# Nanobody replacements against a beta/gamma crystallin domain protein

The target was a bacterial beta/gamma crystallin 'Greek key' domain-containing protein.

Target sequence: MRRIIYLLLVVAMMTTTITPASASNVHVVGGGNGTCTYDGYHDYFSDVVFASTQVNSGPCSTVKVEAKIKVNGSWTIRSWYGYSGYVERSWGYDDFNWTRHTVWGGPSPAVWKIY

Starting nanobody, numbered sequentially: EVQLLESGGGLVQAGDSLRLSCAASGRTSGIRTVGWFRQAPGKEREFVAAINLNFDRTYYADSVKGRFTISRDNAKNTVYLQMNSLKPEDTAIYYCAARNLPYGGKIDSPEEYDYWGQGTQVTVSS

In silico complex, binder last:
């Protein structure tokens, strides 16, 4: 299952996404917004999530990474911007749901979640 | 299509050091994470350490922090586990595992890993 995601990473230079399962799955938008190609990523271990949003090709520069996390008993969304086609961030949490990734610079923003 | 081969296991005394190697072959360009797991007789497989190859981020189980170090050699497609200050409770079969996931996930969950080596025995005598 998750194997096809790395094949998509390798193929992202040549093709748009070959999407596996839906929201229960990590989704990489390996295609583009007509202008750029990009990837979202997260991993988590113990009580910390690490996430990134990266432009792989094209002139897009503004990106965002967000995490839906529980902190001090309340769910919240934390975010961080990058302006050179890349952003990464780690957040500590009591519980974790998803990361959300945004790339600007095409006809419309690309926005997607990874669960 | 990805094969992992562990080596470097053996019999050592408590306090000794040992270095395990995990050599990857086949279609390795999509591998993002390599992890080490271990299983002692009568116990469940447990997480030891992992490295994210794209970000050089490392992760360690609490029981090995400060004693074990995971590292990589990109030219050889090999990940190493340097094990210092070995204890009898480190006795186990050590498995290398790889995850071919562009999105990531829970680093210490064996079910998140796509490829597994055959294991190498490490025995630490008192």
């Amino acid at each position: 299952m998750r194997r096809i995601i790395y094949l998509l990473l390798v193929v992202a230079m040549m093709t748009t996404t070959i999407t596996p399962a839906s929201a229960s799955n990590v989704h990489v938008v390996g295609g583009g917004n007509g202008t750029c190609t990009y990837d979202g990523y997260h991993d988590y271990f113990s009580d910390v999530v690490f996430a990134s949003t990266q432009v792989n090709s094209g002139p897009c520069s503004t990106v965002k990474v967000e995490a839906k996390i529980k902190v001090n008993g309340s769910w919240t969304i934390r975010s961080w911007y990058g302006y050179s086609g890349y952003v990464e961030r780690s957040w500590g949490y009591d519980d974790f749901n998803w990361t959300r990734h945004t790339v600007w610079g095409g006809p419309s923003p690309a926005v997607w979640k990874i669960y | 299509e990805v094969q992992l081969l562990e080596s470097g296991g053996g019999l050592v005394q408590a306090g000794d050091s040992l270095r395990l190697s995990c050599a990857a072959s086949g279609r390795t360009s999509g591998i993002r994470t390599v992890g080490w797991f271990r299983q002692a007789p009568g116990k469940e497989r447990e997480f030891v350490a992992a490295i994210n190859l794209n970000f050089d981020r490392t992760y360690y189980a609490d029981s090995v922090k400060g004693r074990f170090t995971i590292s990589r050699d990109n030219a050889k497609n090999t990940v190493y586990l340097q094990m210092n200050s070995l204890k009898p409770e480190d006795t186990a079969i050590y498995y290398c595992a790889a995850r071919n996931l562009p999105y990531g996930g829970k680093i210490d969950s064996p079910e998140e890993y796509d490829y597994w080596g055959q294991g190498t025995q490490v025995t630490v005598s008192s």

All structures and binding effects were computed rather than measured, and would need confirming by experiment.

## CDR2, CDR3 and the target strand around Asp43

Design 1 made the CDR3 replacements P102V and I107R and was a far poorer predicted binder than the starting nanobody, the current lead. Binder Pro102 had only grazed target Gly40 and Tyr41, whereas Ile107 had rested against target Asp43 and Phe45 and formed a backbone hydrogen bond with Tyr44. The variant could not be placed reliably. A long, charged arginine may have suited the aromatic Phe45 surface poorly, or losing proline may have loosened the loop.

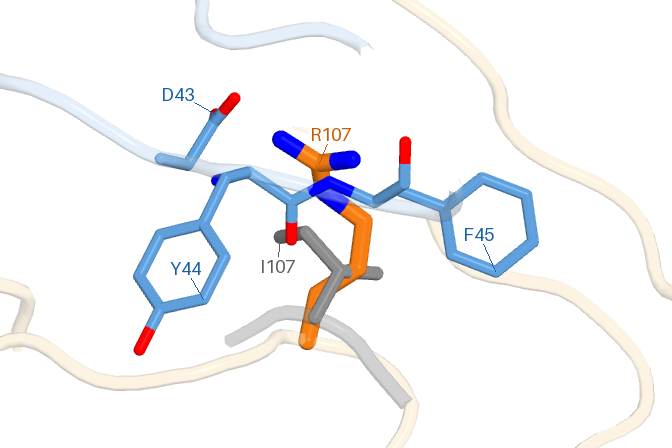
I107R laid onto the earlier pose, with the old side chain gray, the new one orange, and target Asp43, Tyr44 and Phe45 blue. Here and below, any dashes link polar atoms that lie close in one sampled model; a bond that most other predictions lack is treated as absent in the text.

Design 2, with N54L in CDR2 and G104L in CDR3, was predicted to weaken binding greatly. Binder Asn54 had lacked a consistent contact, and Gly104 had only brushed target Tyr41 and His42. These sparse contacts did not explain the loss, and no dependable complex emerged. Glycine may have allowed a close approach or backbone shape unavailable to leucine.

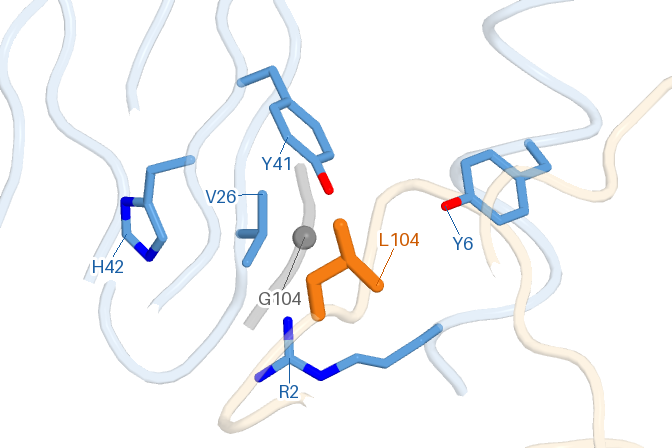
G104L laid onto the earlier pose, with target Val26, Tyr41 and His42.

The CDR3 replacements Y103D and G105E made design 3 far inferior by the score. Binder Tyr103 had lain against target His27 and Ile114. Its backbone had bonded to that of target His42, and the Gly105 backbone to both His42 and Tyr44, much as neighbouring strands pair. The variant's position was uncertain, but removing the ring and crowding the glycine site could have disrupted this pairing, as could adding acids near target Asp43.

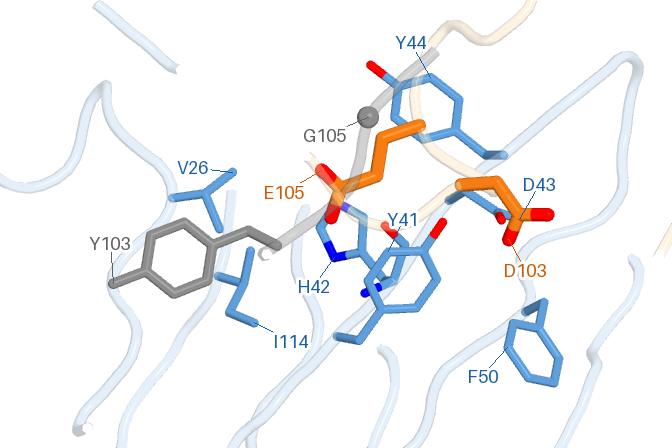
Y103D and G105E laid onto the earlier pose, with target His42, Asp43, Tyr44 and Ile114.

Design 4 combined F55L in CDR2 with K106V in CDR3, a pair predicted to be very harmful. Binder Phe55 had sat among target Tyr41, Phe50, Ser52 and Tyr86, and Lys106 against target Tyr44. No trustworthy pose remained. Leucine lacks a flat ring to set against aromatic neighbours and valine lacks lysine's reach, so either may have cost packing.

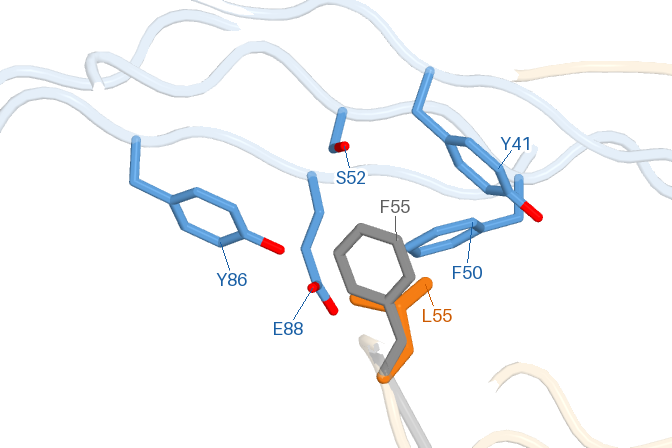
F55L laid onto the earlier pose, with target Tyr41, Phe50, Ser52 and Tyr86.

With R57Q and Y59S in CDR2, design 5 was a much poorer predicted binder. Binder Arg57 had leaned on target Phe50, while Tyr59 had contacted target Phe45 and hydrogen-bonded to Asp43. The new contacts could not be established, but shorter side chains would probably have left both target rings less covered.

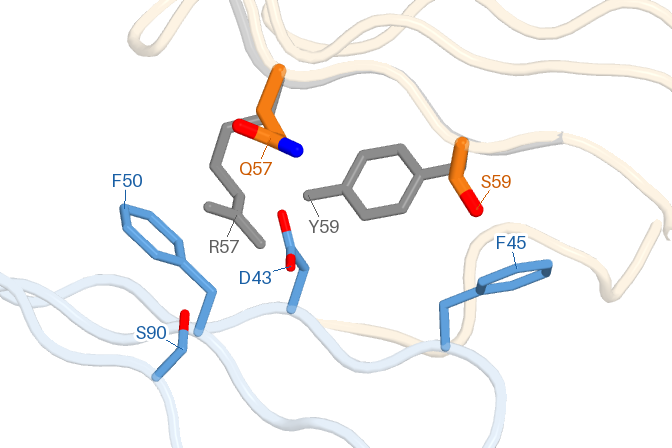
R57Q and Y59S laid onto the earlier pose, with target Asp43, Phe45 and Phe50.

Design 6 carried Y59Q in CDR2 and Y115W in CDR3 and was greatly inferior by the score. Binder Tyr115 had made no lasting contact, so the loss of Tyr59 beside target Asp43 and Phe45 was the more direct explanation. Glutamine can form hydrogen bonds but offers no aromatic face. With paired replacements and no reliable pose, this remained an inference.

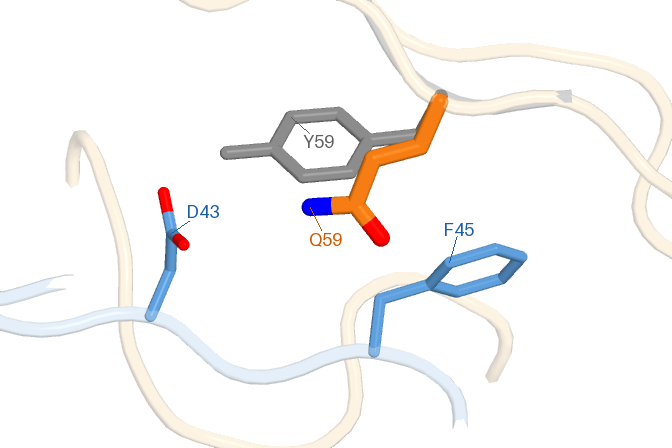
Y59Q laid onto the earlier pose, with target Asp43 and Phe45.

In design 7, N100T and K106E in CDR3 were predicted to weaken binding sharply. Binder Asn100 had no regular target partner, whereas Lys106 had lain against target Tyr44. The binding mode became uncertain. Glutamate, like valine earlier, may have been a poor substitute for a long, positively charged side chain beside that ring.

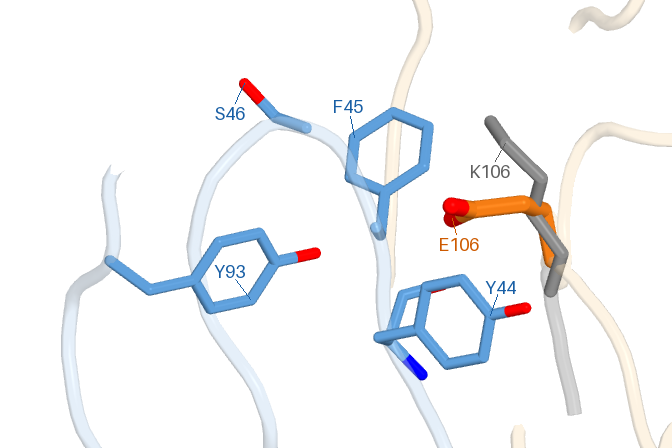
K106E laid onto the earlier pose, with target Tyr44, Phe45 and Tyr93.

Design 8, with N100D and I107V in CDR3, was a better predicted binder and became the current lead. Binder Val107 preserved isoleucine's packing against target Asp43 and Phe45 and its backbone bond to Tyr44, suggesting that a smaller branched hydrophobe sufficed. Binder Asp100, like asparagine, made no persistent contact. The nanobody shifted, and its Arg57 gained a hydrogen bond to target Ser90. Contacts at the replaced positions did not explain the gain.

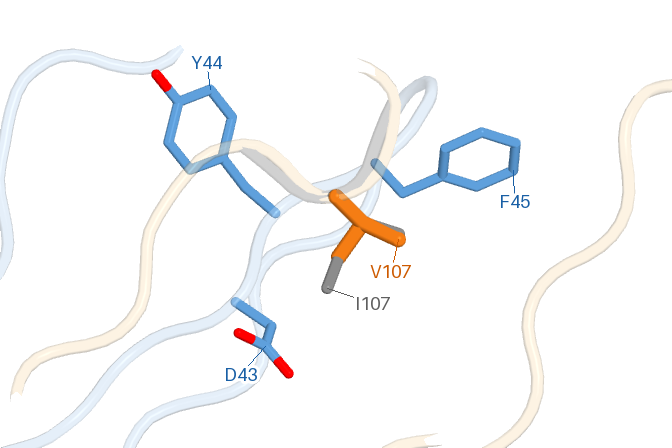
I107V with the old binder laid onto the new pose, beside target Asp43, Tyr44 and Phe45.

## The CDR loops around target Tyr41 and Phe45

Design 9 added T33Y in CDR1 and R99L in CDR3 and was far inferior to the current lead by the score. Binder Arg99 had formed a salt bridge with target Asp43, and Thr33 had lightly touched target Tyr41. No convincing complex was obtained. Leucine could not supply the charge pair, and a bulky tyrosine may have crowded the site.

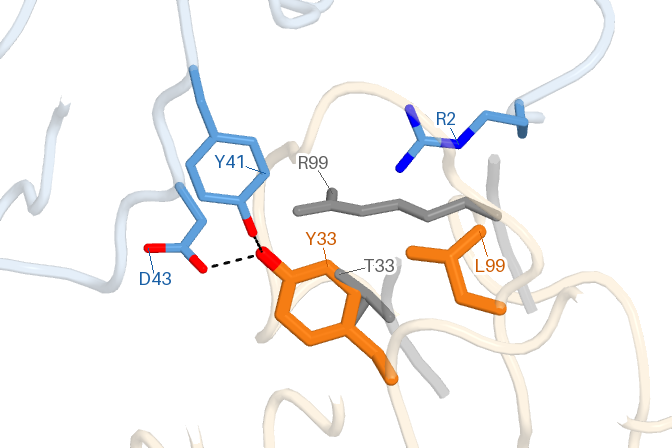
T33Y and R99L, with target Arg2, Tyr41 and Asp43.

The CDR3 replacements P102F and Y103F in design 10 were predicted to be harmful. In the current lead, binder Pro102 had contacted target Ser22, but Phe102 met target Tyr6 in a shifted pose. Binder Phe103 kept the backbone bond to target His42 and the packing against Ile114, while losing tyrosine's hydrogen bond to the target Ala23 backbone. Either the missing hydroxyl or the loss of proline's constraint could have been responsible.

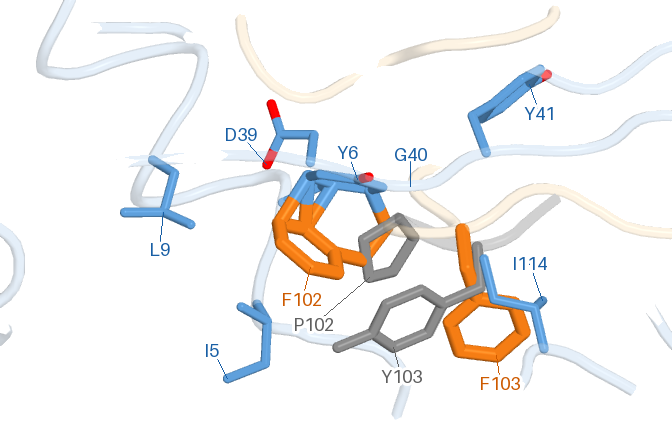
P102F and Y103F with the old binder laid onto the new pose, beside target Tyr6, Tyr41 and Ile114.

Design 11 paired Y59R in CDR2 with Y113W in CDR3 and was a far poorer predicted binder. Binder Tyr59 had rested on target Phe45, while Tyr113 had no stable contact. The variant could not be positioned with confidence. Designs with serine, glutamine or arginine at binder position 59 had now all fared badly, suggesting a preference for the ring, although none was tested alone.

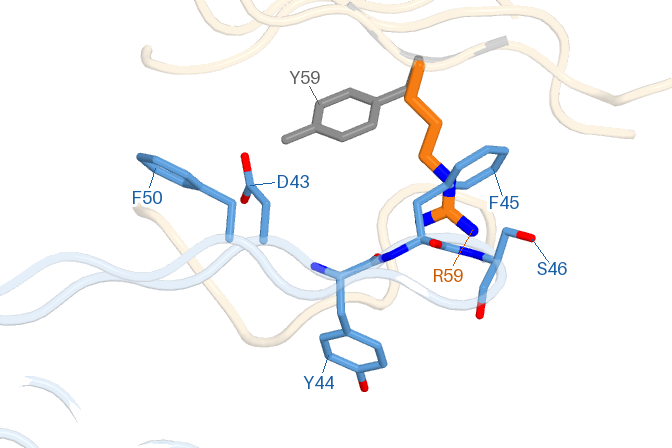
Y59R laid onto the earlier pose, with target Asp43, Phe45 and Phe50.

In design 12, N52S in CDR2 and L101P in CDR3 were predicted to strengthen binding, and both joined the current lead. Binder Ser52 kept asparagine's hydrogen bond to target Asp43 but not the one to Tyr41. Where binder Leu101 had skimmed target Tyr41, Pro101 settled against both Asp39 and Tyr41, perhaps also stiffening the loop.

As the pose moved, binder Arg32 gained a salt bridge to target Asp39, and Thr33 gained hydrogen bonds to target Tyr41 and Asp43. These gains apparently outweighed the losses: binder Arg57 released target Ser90, and binder Tyr103 gave up its backbone bond to target His42 and its packing against Ile114.

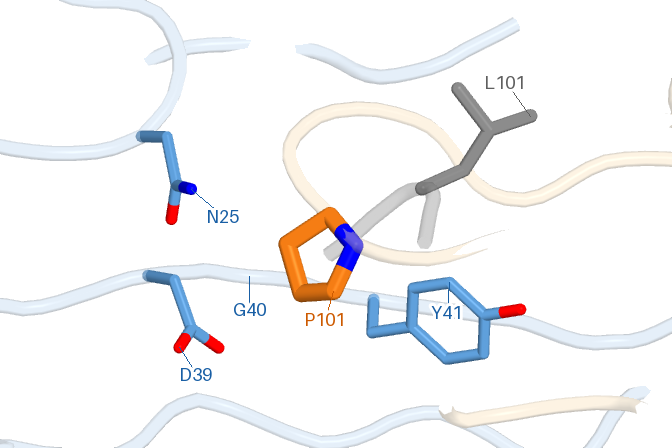
L101P with the old binder laid onto the new pose, beside target Asp39, Gly40 and Tyr41.

## The CDR2 tip, CDR1 and the C-terminal half of CDR3

Design 13, carrying N54I in CDR2 and V107M in CDR3, was much inferior by the score. Binder Asn54 had made glancing contact with target Tyr41, Ser52, Tyr86 and Glu88, whereas Ile54 met Tyr6. Binder Met107 retained target Asp43 and the Tyr44 backbone bond but lost valine's packing against Tyr44 and Phe45. In the shifted pose, binder Tyr103 reached target Asn25 and Ile114, but binder Arg32 lost its salt bridge, and Thr33 its bond to target Tyr41 and packing against Asp43. Isoleucine may have suited the polar groups poorly, or methionine may have been too long.

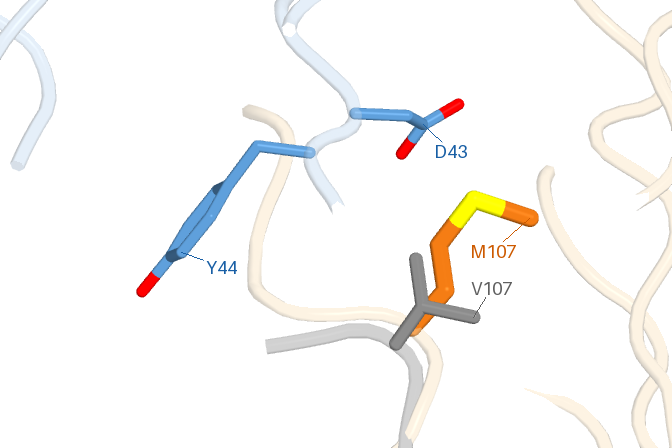
V107M with the old binder laid onto the new pose, beside target Asp43 and Tyr44.

The CDR3 replacements G104L and E111D in design 14 were predicted to be severely harmful. Binder Gly104 had just reached target Tyr41, His42 and Ile114, and Glu111 had no consistent partner. As in design 2, no reliable pose was found with leucine at position 104, suggesting little tolerance for bulk beside the paired backbones.

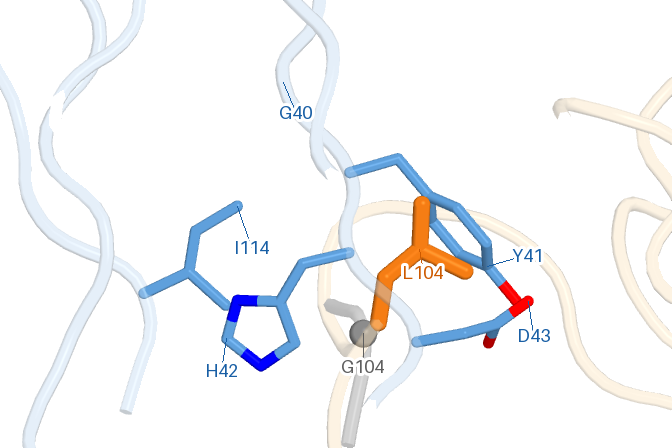
G104L laid onto the earlier pose, with target Tyr41, His42 and Ile114.

With R32Y in CDR1 and E112Y in CDR3, design 15 was a poorer predicted binder. Binder Tyr32 kept arginine's packing against target Tyr41 and added a hydrogen bond to it, but forfeited the Asp39 salt bridge. Binder Tyr112 bonded to target Tyr44, where glutamate had made no lasting contact. The pose shifted, binder Thr33 and Arg99 lost their bonds to target Tyr41, and Thr33 stopped packing against target Asp43. The new hydrogen bonds seemed not to repay these losses.

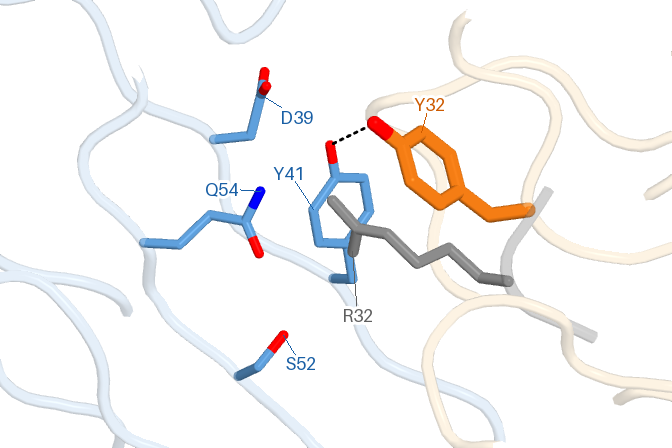
R32Y, with target Asp39, Tyr41, Ser52 and Gln54.

Design 16 combined N54Q in CDR2 with E111D in CDR3 and was superior by the score, becoming the current lead. Unlike the loosely engaged asparagine, binder Gln54 lay against target Tyr41 and hydrogen-bonded to target Ser52, Gln54 and Tyr86. Its extra methylene probably brought the amide within reach. Binder Asp111 gained only a faint contact with target Arg2, though the replacements were not tested separately. Because design 14 also carried E111D, its loss more plausibly came from G104L.

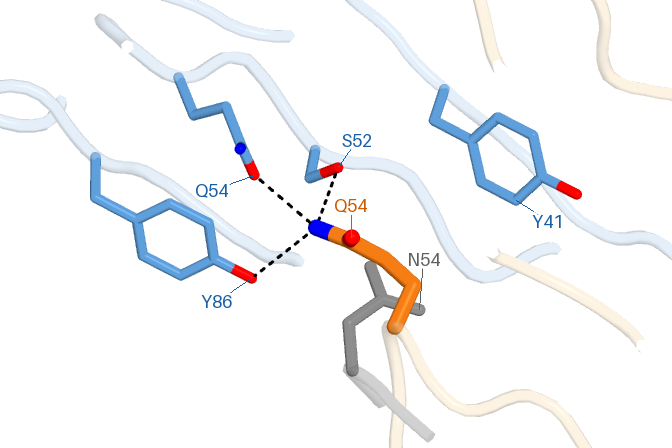
N54Q, with target Tyr41, Ser52, Gln54 and Tyr86.

## The whole interface

Design 16 was the best overall and a far better predicted binder than the start. It carried N52S, N54Q, N100D, L101P, I107V and E111D, and its interface was modelled with confidence.

Final sequence: EVQLLESGGGLVQAGDSLRLSCAASGRTSGIRTVGWFRQAPGKEREFVAAISLQFDRTYYADSVKGRFTISRDNAKNTVYLQMNSLKPEDTAIYYCAARDPPYGGKVDSPDEYDYWGQGTQVTVSS

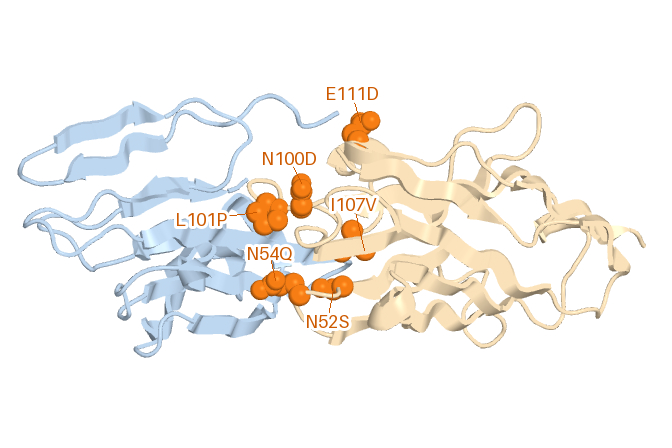
The final complex, with the target pale blue, the binder pale orange and side chains that differ from the start as orange spheres.

The predictions favored a CDR3 paired with the target strand, with binder Gly105 bonding to the backbone of target His42 and Tyr44, and binder Val107 to that of Tyr44. Around this pairing they favored glycine at binder position 104, lysine at 106 and a compact branched hydrophobe at 107. The target's acids were best met by binder Arg32 at Asp39 and binder Arg99 at Asp43, supported by the binder's small hydroxyl residues Thr33 and Ser52 and its compact Pro101. Rings were preferred against rings, with binder Phe55 beside target Tyr41 and Phe50, and binder Tyr59 and framework Phe47 against target Phe45. At binder position 54, a long amide suited the polar patch around target Tyr86.

The predictions disfavored bulk at the two CDR3 glycines, long side chains at binder position 107, loss of the rings at 55 and 59, and removal of the salt-bridging arginines. Because every replacement was made as part of a pair, these preferences for single positions remained inferences.